# Reshaping a nanobody against an S24-like peptidase

The surface this nanobody covers is a patchwork: a helix carrying both charged and hydrophobic side chains, flanked by strands and loops. It belongs to a peptidase S24-like protein from an unclassified Sarcina.

Target sequence: MTFEDILARDGKLVYKTRGVSMEPMLRQNRDLVVIRVPSSRLKKYDVALYKRGDNYVLHRVVGVGDGHYLIRGDNTYTLEIVPDSAVIGVLDGFQRKGRQISADDRGYQTYVCLWDTVYPLRRCGFKCRRLAVRAARKLGILPVIKKMMGRS

Starting nanobody: QVQLQESGGGLVQAGGSLRLSCAASGRTSGINTMGWFRQAPGKEREFVAAVYLVTGKTYNADSVKGRFTISRDNAKNTVSLQMNSLKPEDTAVYYCAALGYRRGSFGPRRYWGQGTQVTVSS

Predicted starting complex, target first:
Amino acid sequence: MTFEDILARDGKLVYKTRGVSMEPMLRQNRDLVVIRVPSSRLKKYDVALYKRGDNYVLHRVVGVGDGHYLIRGDNTYTLEIVPDSAVIGVLDGFQRKGRQISADDRGYQTYVCLWDTVYPLRRCGFKCRRLAVRAARKLGILPVIKKMMGRS
Amino acid sequence: QVQLQESGGGLVQAGGSLRLSCAASGRTSGINTMGWFRQAPGKEREFVAAVYLVTGKTYNADSVKGRFTISRDNAKNTVSLQMNSLKPEDTAVYYCAALGYRRGSFGPRRYWGQGTQVTVSS
């Protein structure tokens, strides 16, 4: 049974997230996500479940276009253009430590808005880190920098 | 409340065709999925087919793939099930089903029709 089949039959799908692309909002080994069938076109800040080839991806809508969405993971820095036809579900909520938190929760929605508002700063920091690592590799000092940052 | 009205059931010979129809009425604004389940005597109700009302994408159970086609009408409140190449094992009561979802509600709501008998004779 595919995720689409379960959603079409039951109207909802519950599973554990994998990967770090939706951190800090959703963490593997902590959160169960509850997915529903969309009742309308998705809105900005909805989290879409969609297919990318044979893979399922759960990422945030950051823009709504004509026949498509602009989608980005909360912990990623690359936009993806996703056609409406690839979307099979939308985040309804998540379960954390036995508590269920709705995607309509005001605290959750406030956090999402703030997280997106600071995205330019988060992207700038990411670029600066990438340039610093590349420079350190070319200069042969990467092991020293990793030691000072407490990495690995 | 959502009310579902089925039509189109009846008696047909094996290899024949039937078209079922289902109209939704009442508070339909939150309905996002419509489809069909069936139940033979002494068996559990089983999924047959569904359509997403927003996208029009369809899903069929493996047992009816290639023989049954679900479609929605322009109004999005009516779905049809075209049943071709019918077999005696397709004999069942066919139920229209709808899934309703409201923002902030706990879980999807499922609504059922009264059912319509489909009998396939050999």

Residues are numbered straight along each chain, not by an antibody scheme. All structures here are computer predictions, and every effect is calculated from the modelled interface, not measured. Each mutant is built on the best design so far and compared with it, and only improvements are carried forward.

## 1. What do Y59->S, L99->I and R110->V do together?

All three binder residues work near the target's first helix: Y59 rests on E4 and A8, L99 lies against D10 and G11, and R110 hydrogen-bonds to the R9 backbone. The mutant is predicted to bind far worse. No reliable pose emerges, so the blame cannot be divided among the swaps.

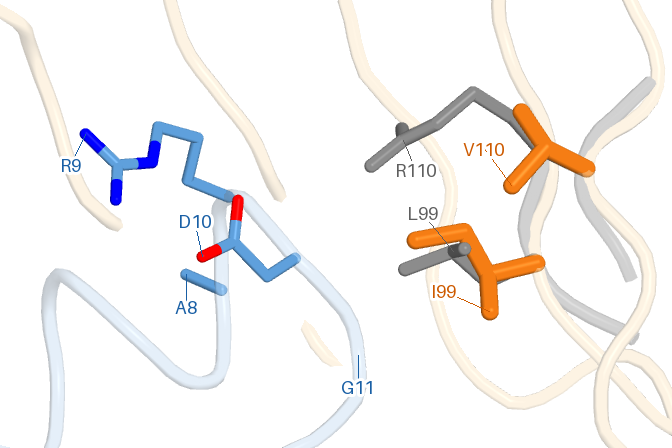
L99->I and R110->V laid onto the earlier pose near target residues A8 to G11, with old side chains gray, new ones orange and the target blue. Here and below, any dashes link polar atoms that lie close in one sampled model; the text follows the consensus of the predictions, so the two can differ.

## 2. How about T33->W, Y59->H and R110->H?

T33 in CDR1 only grazes the target's A8 and V37, while Y59 and R110 hold the helix as before. These swaps are predicted to be severely damaging, and the binder finds no convincing placement. Tryptophan may be too bulky, but the histidines could equally be responsible.

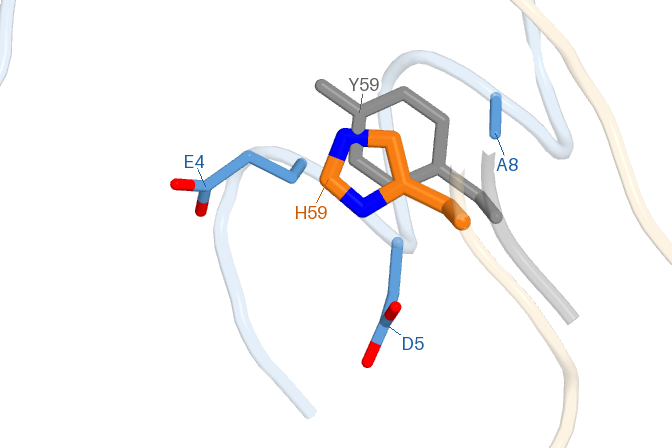
Y59->H beside the target's E4, D5 and A8.

## 3. What follows from T33->Y, K57->Q and R110->W?

Alongside swaps at T33 and R110, this one replaces CDR2's K57, which hydrogen-bonds to the target's S85 backbone. Binding is predicted to weaken sharply. The pose is again uncertain; crowding by the new aromatic rings is one possible cause.

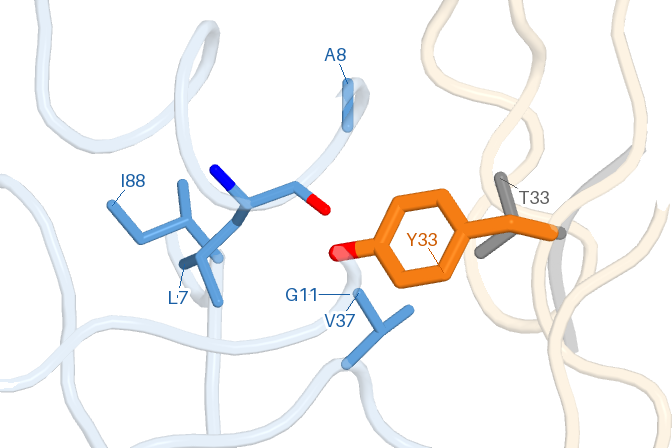
T33->Y laid onto the earlier pose, near the target's L7, A8 and V37.

## 4. What does Y101->V change?

Y101 in CDR3 lies against the target's R36 and D92, hydrogen-bonding to the latter. The mutant is predicted to bind worse. Valine merely brushes the target's S39, and the binder's R103 and G104 lose their hold on target D104. A longer side chain probably helps seat this loop.

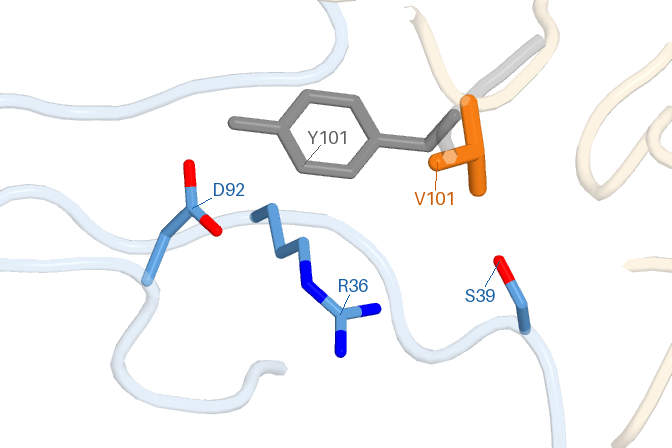
Y101->V with the target's R36, S39 and D92.

## 5. How do N32->E and V54->T fare?

N32 hydrogen-bonds to the target's S39 and V37 backbone, and V54 leans on S39 and S40 in the same loop. The pair is predicted to bind much more weakly, with no dependable pose. A charged glutamate may fit poorly against that loop, though neither swap is tested alone here.

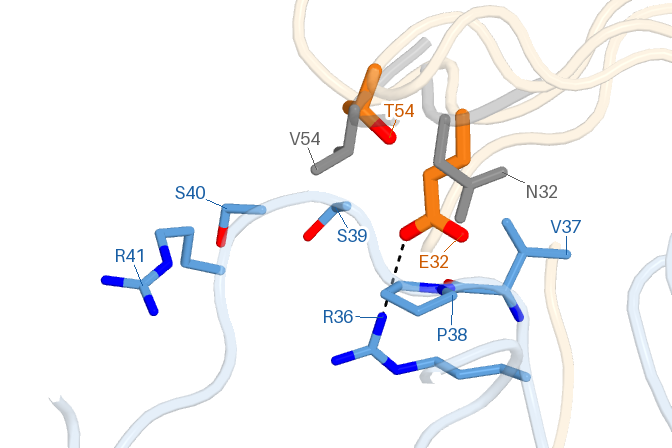
N32->E and V54->T along the target's R36 to R41.

## 6. What comes of Y52->I, K57->H and Y101->E?

Y52 in CDR2 covers the target's A8 and V37 and hydrogen-bonds to its I88 backbone; K57 reaches target S85, and Y101 meets R36 and D92. The combination is predicted to be tolerated, with no clear gain. Isoleucine adds the target's L7, histidine turns to E4 and D5, and glutamate forms a salt bridge with R36. These contacts may offset the lost hydrogen bonds.

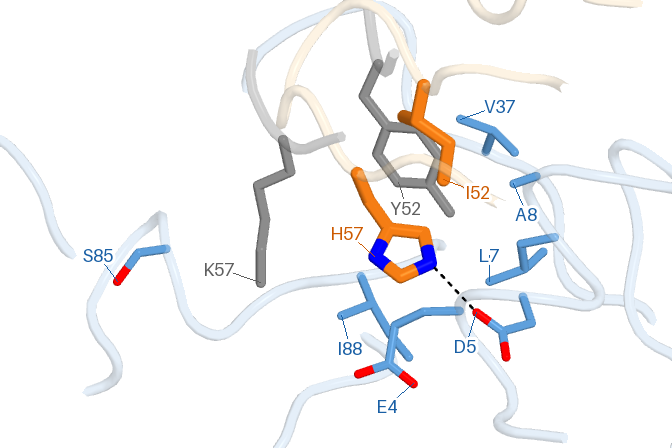
Y52->I and K57->H near the target's E4, D5, L7, A8 and V37.

## 7. Where do L99->F and P108->N lead?

In CDR3, L99 touches the target's D10 and G11, and P108 touches G11 and K12. This mutant is predicted to bind more tightly and becomes the best design so far. Phenylalanine extends to the target's R9, while asparagine hydrogen-bonds to the D10 backbone, which proline cannot do. Either could explain the gain, which comes despite R110 losing its hydrogen bond.

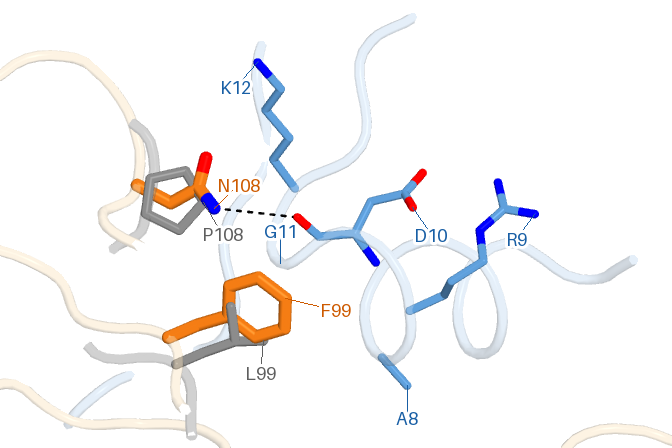
L99->F and P108->N beside the target's A8 to K12.

## 8. What about N32->D, Y101->S and F106->W?

N32 bonds to the target's V37 and S39, Y101 now contacts its R36 and D104, and F106 spreads over a patch including V34, G93 and Q100. The swaps are predicted to weaken binding greatly. Aspartate keeps only the packing against V37, serine shifts to target K12, and tryptophan bonds to Q100. CDR3 also loses backbone hydrogen bonds to the target's D92 and D104, suggesting a displaced loop.

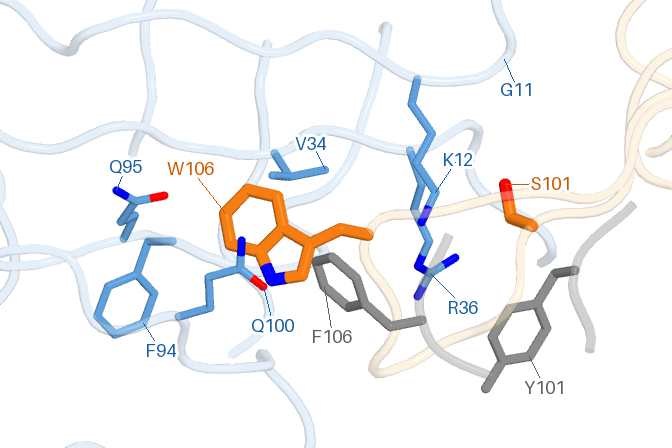
F106->W and Y101->S near the target's K12, V34, R36 and Q100, with the old binder laid onto the new pose.

## 9. What difference does K57->N make?

In the best design so far, K57 has no consistent partner on the target. Asparagine is predicted to bind about as well. It hydrogen-bonds to the target's S85 backbone, and the binder's Y52 regains target I88, yet these additions bring no clear benefit.

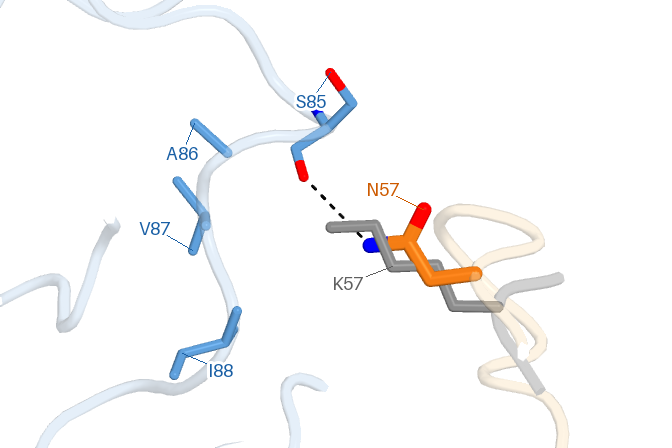
K57->N beside the target's S85 to I88.

## 10. What happens with Y101->F and G104->Y?

Y101 rests on the target's R36, and both it and the binder's G104 backbone hydrogen-bond to target D104. Predicted binding is essentially unchanged. Phenylalanine stays on R36, and the new tyrosine lies against the target's S102 and D104. Packing may be compensating for the missing hydrogen bonds.

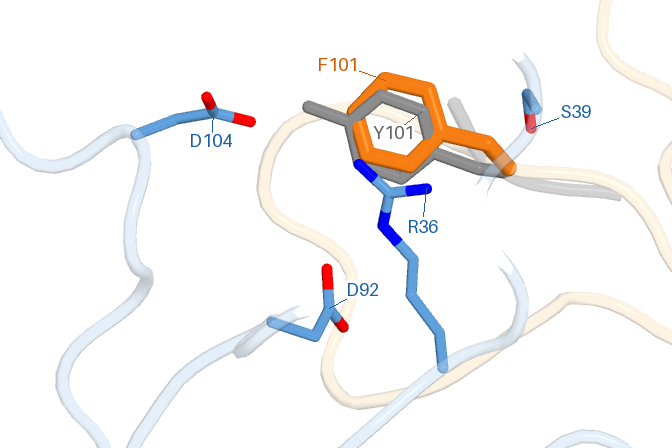
Y101->F with the target's R36, S39, D92 and D104.

## 11. How do R103->Y and N108->Y play out?

R103 forms a salt bridge with the target's D104 but sits near its like-charged K43; N108 bonds to the target's D10 backbone. The double swap is predicted to be highly damaging and yields no trustworthy pose. Giving up both polar links may be too costly.

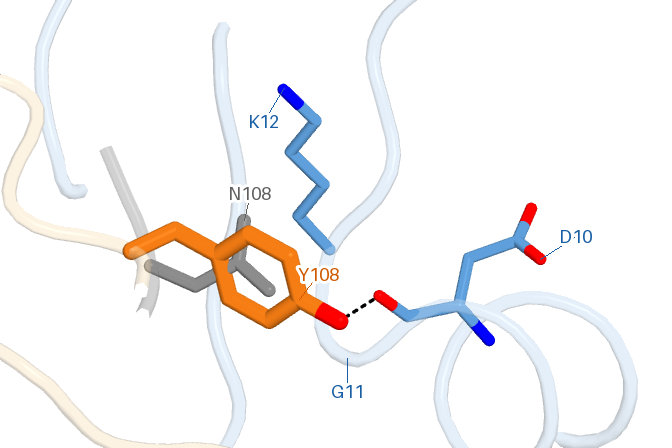
N108->Y near the target's D10, G11 and K12.

## 12. What does R110->Y do on its own?

R110 now makes only glancing contact with the target's R9 and D10. The mutant is predicted to bind far worse. Tyrosine packs against D10 and bonds to its backbone, while the binder's G30 loses a hydrogen bond to target S39. The contacts do not explain so large a drop; arginine's charge may matter near the acidic D10.

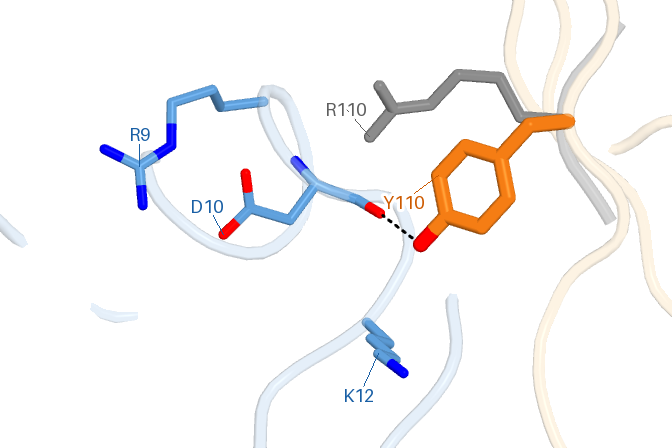
R110->Y beside the target's R9, D10 and K12.

## 13. What is the effect of Y52->D, G107->N and R110->H?

Y52 covers the target's A8 and V37, the G107 backbone bonds to target D92, and R110 skims the helix end. Much weaker binding is predicted, and the pose is unresolved. Aspartate would put a charge on a hydrophobic patch, but losing glycine's flexibility or the arginine could also hurt.

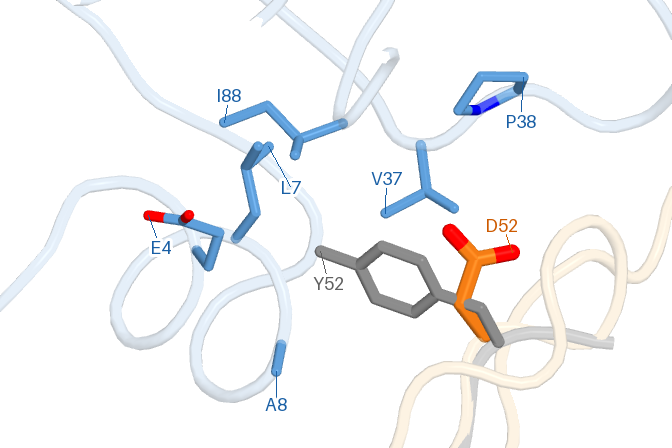
Y52->D laid onto the earlier pose, near the target's L7, A8, V37 and I88.

## 14. What do N32->A, F99->I and S105->R bring?

N32 hydrogen-bonds to the target's V37 and S39, F99 spans its R9 to G11, and S105 has no stable contact. The trio is predicted to be advantageous and becomes the best design so far. Alanine still packs against V37 and S39, isoleucine keeps G11, and arginine just reaches target D92. The binder's T33 gains target V37 and its Y52 gains I88, so smaller side chains may allow a closer fit, though no single swap can be credited.

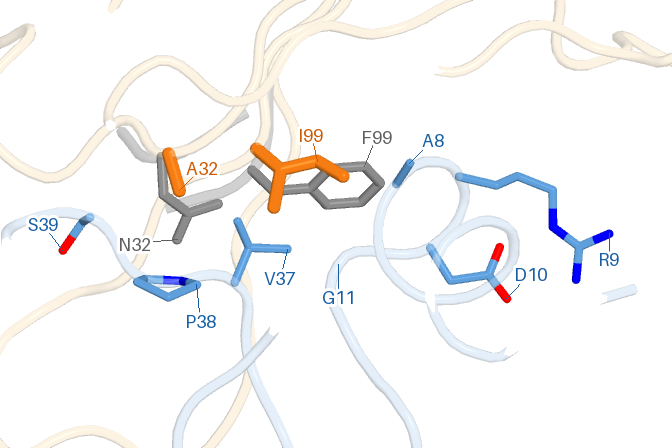
F99->I and N32->A near the target's A8 to G11 and V37 to S39.

## 15. What does V54->T do alone?

V54 sits against the target's S39 and S40. The swap is predicted to be tolerated, leaving binding about level. Threonine has a similar shape and keeps both contacts. That casts suspicion on N32->E in mutant 5, although the background has since changed.

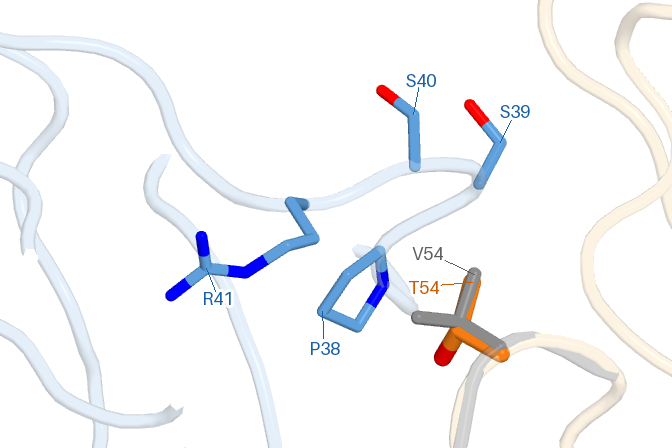
V54->T beside the target's P38 to R41.

## 16. How does Y52->F compare?

Y52 touches the target's A8, V37 and I88, and hydrogen-bonds to the I88 backbone. Removing its hydroxyl is predicted to strengthen binding, making this the best design so far. Phenylalanine gives up I88 but gains L7, and the binder's framework F47 picks up target A8. The patch seems to favor hydrophobic packing over that hydrogen bond.

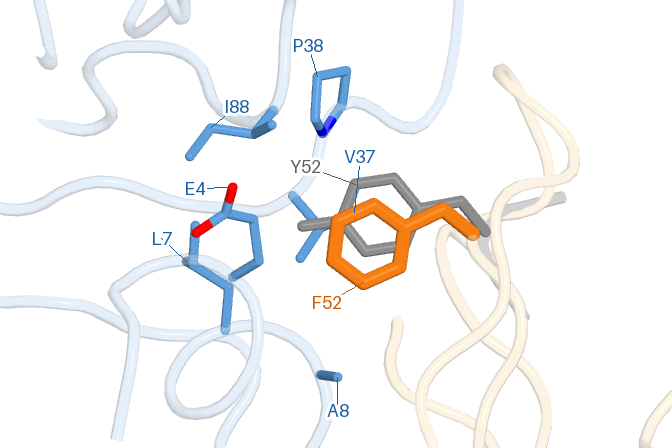
Y52->F among the target's L7, A8, V37 and I88.

## 17. What does K57->N do in this background?

K57 now both touches the target's S85 and bonds to its backbone. Once more, the mutant is predicted to bind about the same. Asparagine preserves the hydrogen bond, suggesting that lysine's charge is dispensable.

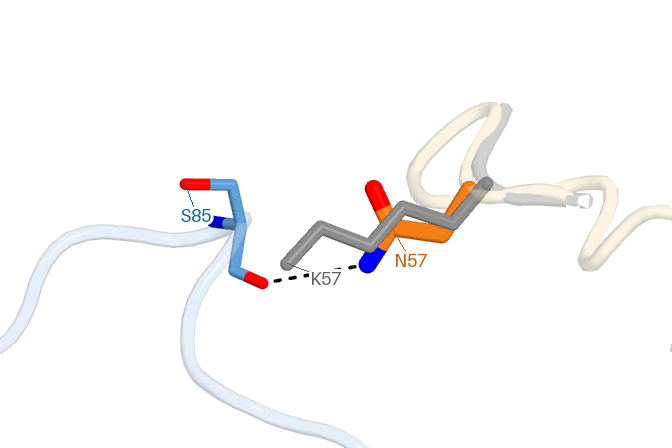
K57->N beside the target's S85.

## 18. And F52->R?

F52 nestles against the target's L7, A8 and V37. With arginine, the binder is predicted to bind more weakly. The hydrogen bond to the target's I88 backbone returns, but contact with L7 and A8 disappears, and the binder's T33 and K57 lose target V37 and S85. A charged side chain appears ill-suited to this patch.

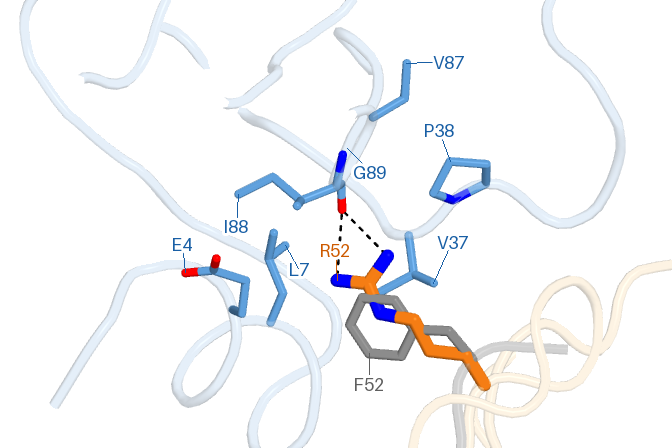
F52->R near the target's L7, V37 and I88.

## What this target wants

The overall best is mutant 16, which differs from the start by N32->A, Y52->F, L99->I, P108->N and S105->R. It is predicted to bind far better than the start, with a confidently modelled interface.

Final nanobody: QVQLQESGGGLVQAGGSLRLSCAASGRTSGIATMGWFRQAPGKEREFVAAVFLVTGKTYNADSVKGRFTISRDNAKNTVSLQMNSLKPEDTAVYYCAAIGYRRGRFGNRRYWGQGTQVTVSS

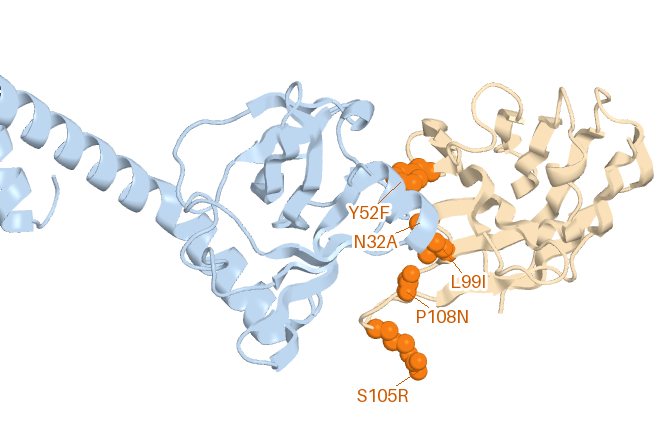
The final complex, with the target pale blue, the binder pale orange and side chains that differ from the start as orange spheres.

The predictions favor hydrophobic cover for the target's L7, A8 and V37, best supplied by phenylalanine at binder position 52, with F47 and Y59 alongside on the helix. Compact binder residues suit the target's V37 to S40 loop: alanine at 32, and valine or threonine at 54. Lysine or asparagine at 57 can bond to the target's S85 backbone.

In CDR3, the favored design sets I99 against target G11, a side chain long enough to reach target R36 at 101, and F106 over the target's V34 and G93. Hydrogen bonds from the binder's G104, G107, N108 and R110 go to the target's D104, D92, D10 and R9, respectively.

The predictions argue against charge at binder position 52, a short side chain at 101, and replacing R110, which accompanied a large loss every time. Acidic residues at 32 and aromatic rings at 33 also look risky, though they were only tried alongside other swaps.